User: The target is a fimbrial subunit from Enterobacteriaceae: MNRMMLTISTILCIFFTSITRADNLSFHGTLVTPPSCTISNGTTIEVSFGKINPDKIDGVNYLTDVPWDLTCDSSTSSEPFEFKLTYLGIRSSYSTDTIATNINNLGIKLQQNGQIFRPGTFITITQNALPVLKAVPVKRPGKILTEGSFNAWATLQVDYQ

The starting binder is a nanobody: DVQLVESGGGLVQPGGSLRLSCAASGRTFSIKIYGWFRQAPGKEREFIGAIVVSSGIPYYALSEYGRFTISRDNSKNTLYLQMNSLRPEDTAVYYCAAGRGYYMGYEEDFDYWGQGTLVTVSS

Backbone model:
């Protein structure tokens, strides 16, 4: 009598076909190669303050443009890439706001869009919205500057985030 | 924590060369900058220069005269100071330092320090 074995098998198939509803997971994304960028075509950005009066150095006078640029190759993404722009240099002994020059008590302050850009810090930028950079000489309060030529060195470093 | 161990110090004649090493170990992934300092007898600790980990770009104190070169081997996590044309006034204890930020130039800019290695330059 094999009819009961057939009916049990049929009932089991019906139970397996009707029960389950699951929420599917979908994973998606886009693999992109970020653009390769260089600052000012790899050349030194020369900033000259010219001849300046030590008595007029106050962190406002002699504000000078820093004519930097960022050149990037093409990207496969339509979305803008974010970069970290880091400002590097040896800071003044008396302040974190300025980089040191060869003249005691004379430092250089960098500004990004009118705001201080401290050495050792970074800002987030996009290739379509570069900050305006300006530099200004700054005297240590209460100190006298020695006359002479001055220089300072710094690096702008760009990294993809 | 980060541990720094200097080596390669010793006695050298004037005009000679010496290469110092600094082995870094521990939680070094947070380190942005390595630096070299020295302290001559009776003087304050003096900044020699630093190297930025991400770029490999060295920075030297403005008083430096080009006799010293800073480099780093990323694969060995080792910082180097190549000293050429050594003079008696270079006699000092040389220190390796590491910083978690990008500030440089002064002792307070660095978070971790080695024990130092003595360099003596004399006839």
């Amino acid at each position: 009598m094999n009819r009961m074995m057939l009916t049990i098998s049929t009932i089991l198939c019906i139970f397996f076909t009707s029960i389950t509803r699951a929420d599917n997971l979908s994973f998606h994304g886009t693999l992109v190669t970020p653009p390769s960028c260089t600052i000012s075509n790899g050349t030194t950005i020369e900033v000259s303050f010219g001849k300046i009066n030590p008595d007029k150095i106050d962190g406002v006078n002699y504000l000078t443009d820093v004519p930097w640029d960022l050149t990037c190759d093409s990207s496969t993404s339509s979305e803008p890439f974010e970069f970290k722009l880091t400002y590097l240099g040896i800071r003044s002994s008396y302040s974190t706001d300025t980089i040191a020059t060869n003249i005691n008590n004379l430092g250089i302050k960098l500004q990004q869009n009118g705001q201080i850009f401290r050495p050792g810090t970074f800002i987030t930028i996009t290739q379509n919205a570069l900050p305006v950079l300006k530099a200004v000489p700054v005297k240590r309060p209460g100190k006298i500057l020695t006359e002479g030529s001055f220089n300072a060195w710094a690096t702008l470093q760009v990294d993809y985030q | 924590d980060v541990q720094l161990v200097e080596s390669g110090g010793g006695l050298v004649q004037p005009g000679g060369s010496l290469r110092l090493s600094c082995a870094a170990s521990g939680r070094t992934f947070s380190i942005k900058i390595y630096g070299w300092f020295r302290q001559a007898p009776g003087k304050e600790r003096e900044f020699i220069g630093a190297i930025v980990v991400s770029s490999g770009i060295p920075y030297y104190a403005l008083s430096e005269y080009g006799r010293f070169t800073i480099s780093r081997d990323n694969s060995k996590n080792t910082l180097y100071l190549q000293m050429n044309s050594l003079r008696p006034e270079d006699t000092a204890v040389y220190y390796c330092a590491a910083g978690r930020g990008y500030y440089m130039g002064y002792e307070e800019d660095f978070d971790y320090w080695g024990q130092g290695t003595l360099v003596t330059v004399s006839s």

Where do they meet?

Reply: The site spans target strands carrying Leu88, Gly120, Thr155 and Gln157, and a loop including Gly89 to Ser93. The nanobody's CDR2 lies against the strands, CDR3 reaches both strands and loop, and framework Phe47 and Leu62 add contacts. Numbering is sequential along each chain, with no antibody scheme. All structures and binding effects here come from computation rather than measurement.

User: The first round puts Y102I and E108D into the binder's CDR3. Tyr102 rests on target Thr86, Leu88 and Gly120, and Glu108 forms a salt bridge with target Arg91. Do the substitutions help or hurt?

Reply: They hurt predicted binding badly and are dropped. No reliable pose emerges. Isoleucine may cover less surface than the ring, and aspartate may fall short of the arginine, but the effects can't be separated.

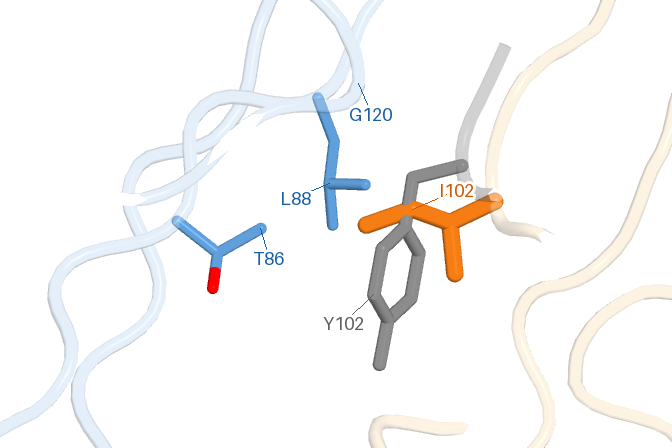
Y102I beside target Thr86, Leu88 and Gly120, with the old side chain gray, the new one orange and target residues blue. The close-ups each come from a single predicted structure, whose polar contacts are dashed; the text counts only contacts that most of the models share.

User: In CDR2, Ser54 and Ser55 both hydrogen-bond to target Gln157. True or false: S54N with S55T would outperform the starting design.

Reply: False, the two are predicted to roughly tie, so the start stays. Asn54 grazes target Gln157 and Asp159, Thr55 leans on Gln157, and binder Val52 leaves target Leu88. New packing may offset the lost hydrogen bonds.

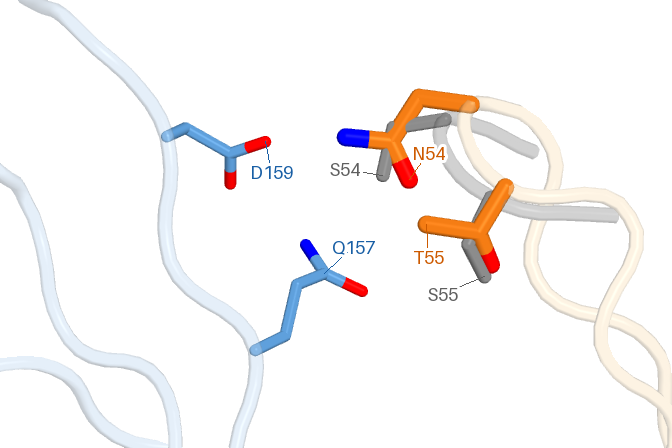
S54N and S55T near target Gln157 and Asp159.

User: Say whether F29S, S54N and Y106R raise binding. CDR1's Phe29 has no steady contact, Ser54 bonds to target Gln157, and CDR3's Tyr106 lies along target Arg91 to Ser93, hydrogen-bonding to their backbone.

Reply: They do in the prediction, and all three carry forward. Ser29 makes no steady contact, Asn54 skims Gln157, and Arg106 sits against target Arg91, positive beside positive. Binder Glu108 loses its salt bridge and Ser55 its hydrogen bond, while Tyr59, Leu62 and Tyr103 gain packing. These mixed changes don't clearly explain the gain.

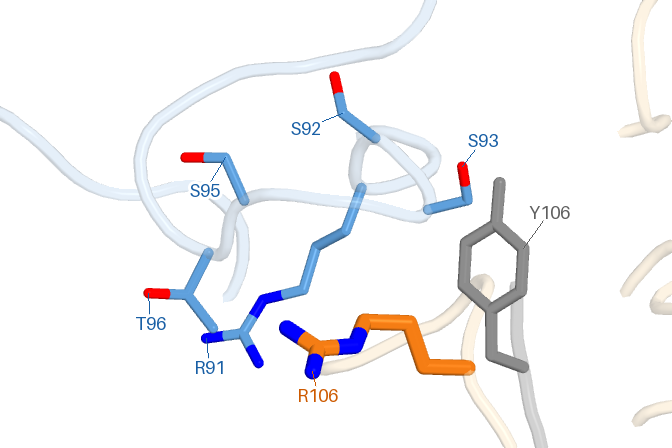
Y106R beside target Arg91, Ser92 and Ser93.

User: In CDR2, Ile57 brushes target Thr155, while Tyr59 covers target Leu88 to Ile90 and hydrogen-bonds to Thr155. Hypothetically, would I57L with Y59G make binding worse or better?

Reply: Far worse, as modelled, than the best design so far, with no dependable pose. Glycine removes the whole ring and loosens the backbone, which probably matters more than the conservative leucine swap.

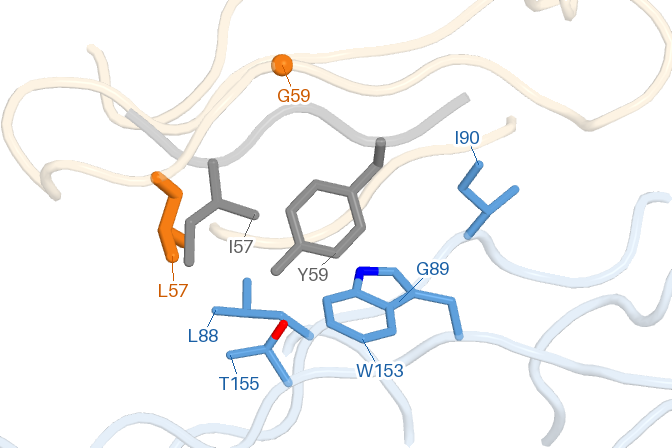
Y59G and I57L laid onto the earlier pose, near target Leu88, Ile90 and Thr155.

User: Binder Ser55 now only grazes target Gln157, and Gly101 in CDR3 has no steady contact. Do S55T and G101N help or hurt?

Reply: They help predicted binding, and both are kept. Thr55 packs against Gln157, Asn101 finds no steady partner, and binder Tyr59 leaves target Gly89. Threonine's methyl may improve the fit, or asparagine may restrain CDR3; neither is isolated.

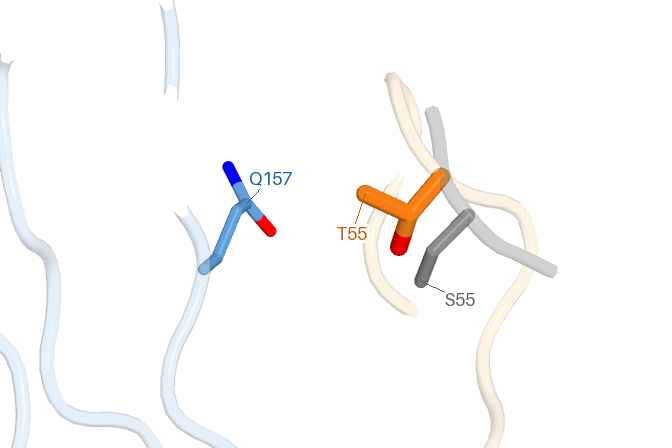
S55T beside target Gln157.

User: Binder Asn54 skims target Gln157, and Arg106 sits near target Arg91. True or false: reverting them with N54S and R106Y would outperform the best design so far.

Reply: False, it is predicted to underperform by a wide margin. Ser54 hardly reaches Gln157, while Tyr106 again lies along target Arg91 to Ser93 and bonds to the Ser93 backbone. Binder Tyr103 loses target Arg91, but the contacts otherwise look favorable and leave so large a drop unexplained.

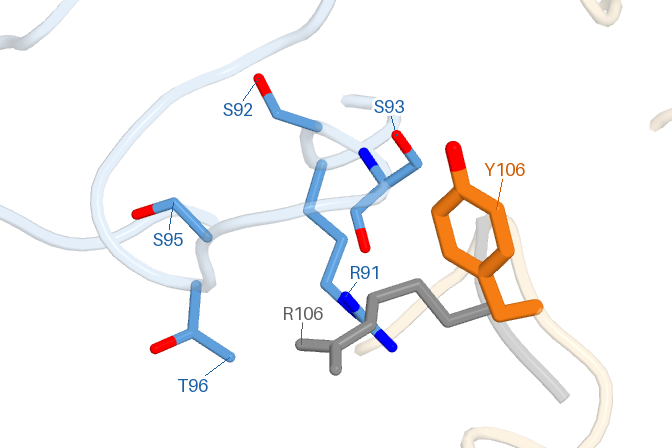
R106Y beside target Arg91, Ser92 and Ser93.

User: Say whether Y59F with Y102H raises binding. Tyr59 touches target Leu88 and Ile90 and bonds to Thr155; Tyr102 covers target Thr86, Leu88 and Gly120.

Reply: It doesn't; it sharply lowers predicted binding, and the pose shifts. Phe59 keeps the packing but has no hydroxyl to bond with, and His102 loses Thr86. The smaller, more polar histidine may suit this patch poorly, though both substitutions could contribute.

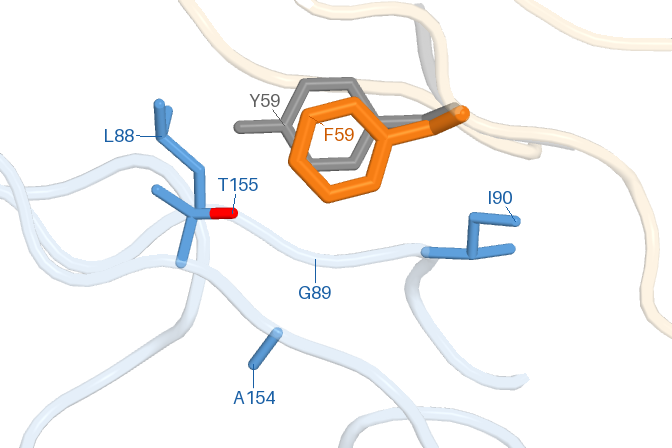
Y59F among target Leu88, Ile90 and Thr155.

User: Hypothetically, would Y59V with G105D make binding worse or better? Tyr59 has those same contacts, and CDR3's Gly105 lightly touches target Ile90 and Arg91.

Reply: Much worse in the prediction, which finds no convincing pose. Valine is probably too short to span the surface tyrosine covers, and aspartate may disturb a loop shape that glycine allows.

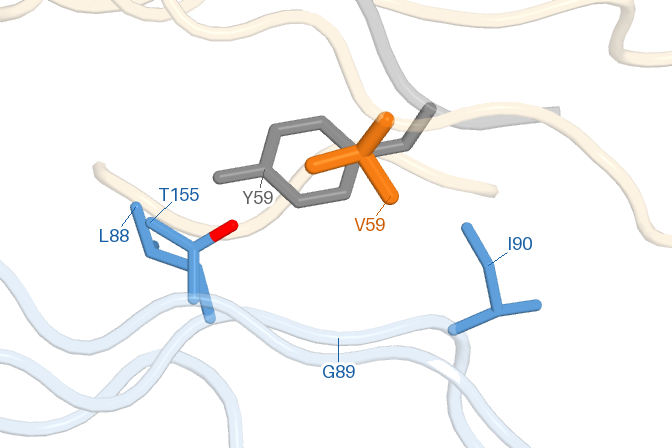
Y59V near target Leu88, Gly89, Ile90 and Thr155.

User: Do M104E, G105I and R106N help or hurt? In CDR3, Met104 rests on target Gly89 and Ile90 and bonds backbone to backbone with target Arg91, which Gly105 brushes and Arg106 sits near.

Reply: They hurt greatly, by the computation, and the binder can't be placed with confidence. Glutamate would bring charge to a nonpolar contact, and isoleucine could crowd the loop, though no single substitution can be blamed.

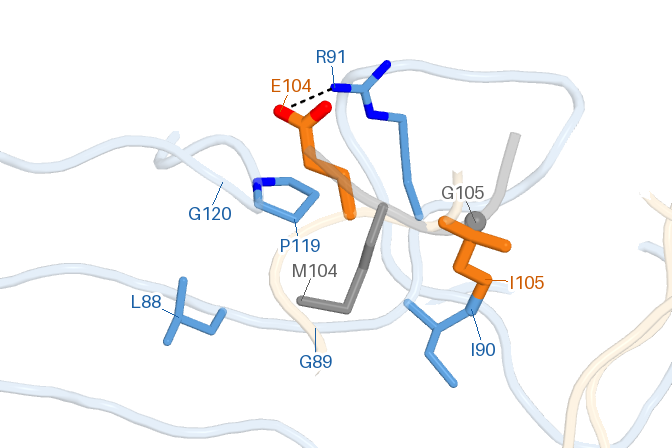
M104E and G105I near target Gly89, Ile90 and Arg91.

User: Binder Tyr102 covers target Thr86, Leu88 and Gly120, and its neighbor Tyr103 meets target Arg91 and Gly120. True or false: Y102W with Y103T would outperform the best design so far.

Reply: False, it is expected to fall far behind, without a trustworthy pose. Tryptophan may be too bulky for one spot and threonine too small for the other.

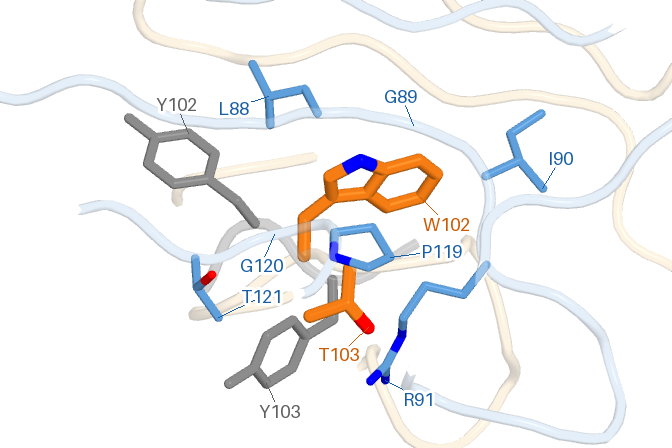
Y102W and Y103T laid onto the earlier pose, near target Leu88, Arg91 and Gly120.

User: Say whether N54T with G105D raises binding. Asn54 only skims target Gln157, as Gly105 does target Ile90 and Arg91.

Reply: It doesn't; computed binding falls steeply. Thr54 hydrogen-bonds to Gln157, and Asp105 gains a salt bridge to Arg91 and a bond to its backbone. However, binder Met104 loses its own backbone bond there, and Tyr59 loses packing against target Thr155. The new contacts may displace more valuable ones.

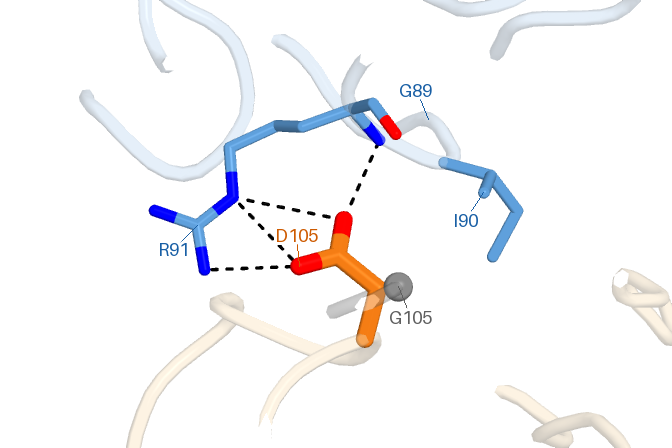
G105D beside target Gly89, Ile90 and Arg91.

User: Ile33 in CDR1 has no steady contact, and binder Thr55 leans on target Gln157. Hypothetically, would I33V with T55N make binding worse or better?

Reply: Better, as predicted, and this becomes the best design so far. Val33 has no steady contact either, but Asn55 hydrogen-bonds to Gln157, and binder Val52 and Tyr59 regain target Leu88 and Gly89, respectively. Pairing the amides may seat CDR2 more snugly, though Val33 could act indirectly.

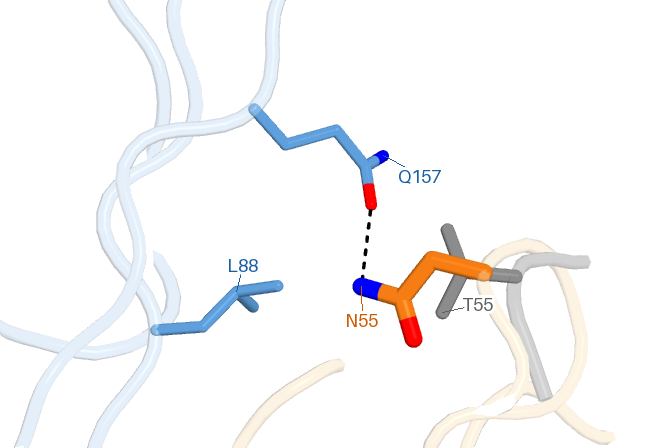
T55N near target Leu88 and Gln157.

User: Do Y59F and R106Q help or hurt? Tyr59 covers target Leu88 to Ile90 and bonds to Thr155; Arg106 remains near target Arg91.

Reply: Neither; predicted binding is about level, so they aren't kept. Phe59 retains the packing and adds target Ala154. Gln106 meets target Arg91 and Ser93, and binder Glu108 recovers its salt bridge. The ring at 59 seems more important than its hydroxyl, although removing the like charge could mask a cost.

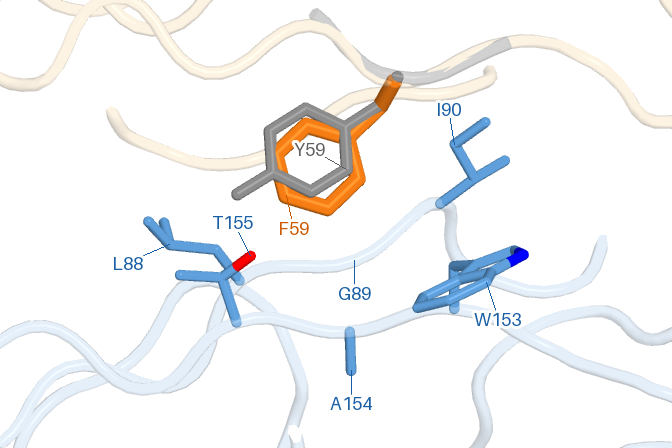
Y59F among target Leu88, Ile90, Ala154 and Thr155.

User: True or false: V52Q, N54R and Y103L would outperform the best design so far. Val52 touches target Leu88, Asn54 grazes target Gln157, and Tyr103 meets target Arg91 and Gly120.

Reply: False, the variant is predicted to do far worse. Gln52 keeps Leu88 and bonds to Gln157, Arg54 forms a salt bridge with target Asp159, and Leu103 keeps the tyrosine's partners. Binder Asn55 loses its hydrogen bond, and that loss or the missing ring may outweigh the additions.

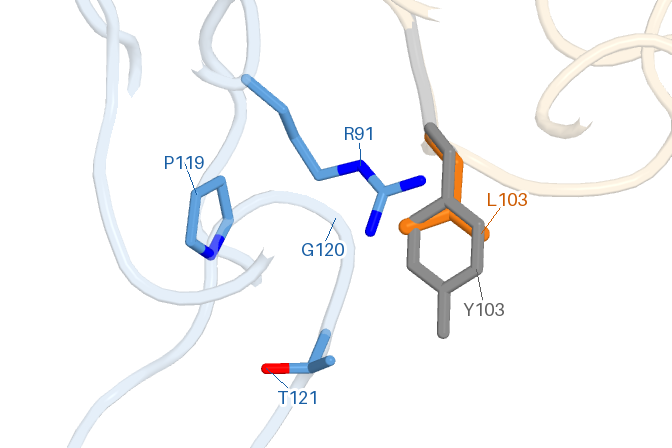
Y103L near target Arg91, Pro119 and Gly120.

User: Say whether N54S with R106Y raises binding now that the binder carries Val33 and Asn55. Asn54 still skims target Gln157, and Arg106 still neighbors target Arg91.

Reply: It doesn't; it lowers predicted binding, though the deficit is smaller than before. Ser54 bonds to Gln157, Tyr106 bonds to the target backbone at Arg91 and Ser93, and binder Glu108 regains its salt bridge. Binder Tyr103 again loses Arg91, but that also happens in the tied R106Q round, so the contacts offer no clear explanation.

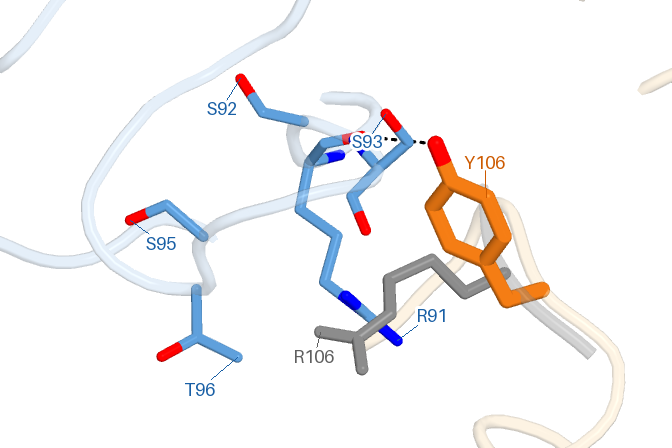
R106Y alongside target Arg91, Ser92 and Ser93.

User: Hypothetically, would V52W, N54H and D109E make binding worse or better? Val52 rests on target Leu88, Asn54 brushes target Gln157, and CDR3's Asp109 forms a salt bridge with target Arg91.

Reply: Far worse, as modelled, with no settled pose. Tryptophan may overfill valine's space, and glutamate, despite keeping the charge, may be too long for the bridge.

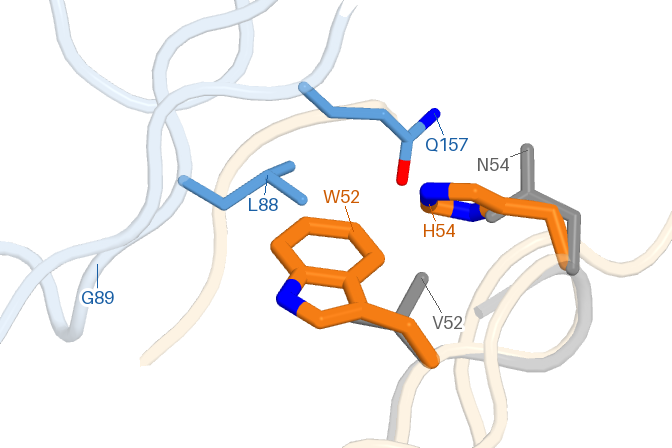
V52W and N54H laid onto the earlier pose, near target Leu88, Gly89 and Gln157.

User: Do N55F, G105Q and D109Y help or hurt? Asn55 bonds to target Gln157, Gly105 grazes target Ile90 and Arg91, and Asp109 pairs with that arginine.

Reply: They hurt predicted binding severely, leaving no reliable pose. Losing both an amide partner and a complementary charge while adding bulk is a plausible cause.

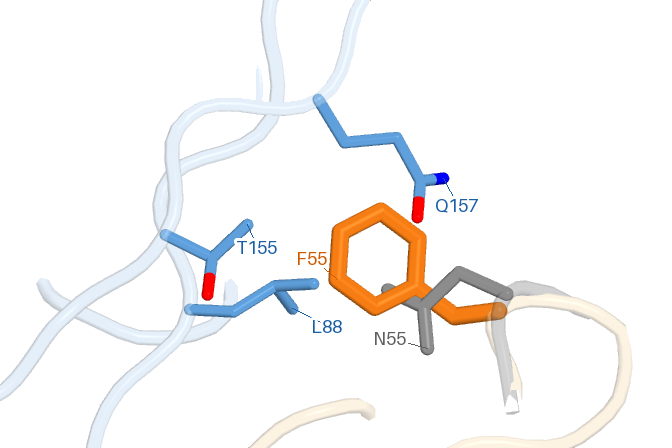
N55F laid onto the earlier pose, near target Leu88, Thr155 and Gln157.

User: Which design comes out best overall?

Reply: The one from the I33V and T55N round, predicted to bind far better than the start, with a confidently modelled interface. It carries F29S, I33V, S54N, S55N, G101N and Y106R: DVQLVESGGGLVQPGGSLRLSCAASGRTSSIKVYGWFRQAPGKEREFIGAIVVNNGIPYYALSEYGRFTISRDNSKNTLYLQMNSLRPEDTAVYYCAAGRNYYMGREEDFDYWGQGTLVTVSS

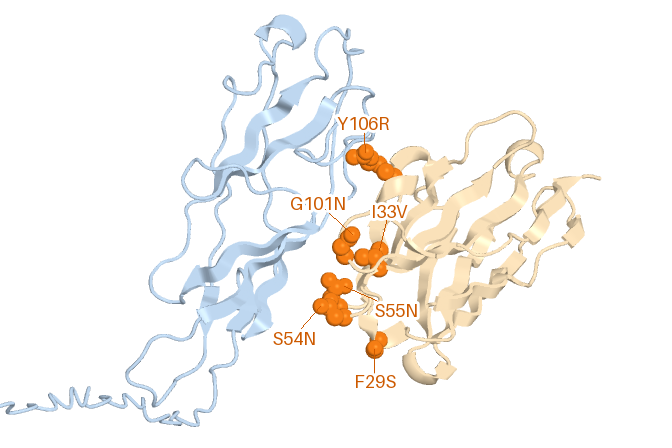
The whole final complex, target pale blue and binder pale orange, with side chains that differ from the start as orange spheres.

User: What does this target want from a binder?

Reply: The predictions favor aromatic and nonpolar cover over target Leu88 to Ile90 and Gly120. Binder Tyr59, Tyr102, Tyr103 and Met104 supply it, supported by Phe47 and a compact Val52. Phenylalanine can serve at 59, at least alongside Gln106.

Around that core, they favor a small polar residue at binder position 55, with asparagine bonding to target Gln157 in the best design. Target Arg91 is held by the binder's Asp109 salt bridge and Met104 backbone, with glycine at 105 leaving room. Binder Asn54 and Arg106 together beat serine and tyrosine, for unclear reasons.

Because substitutions come in groups, each single-position preference is an inference. The predictions argue against shrinking the aromatic residues, putting charge at 104, enlarging 52 or 105, or replacing Asp109, and against adding polar contacts at the expense of the existing packing and backbone bond.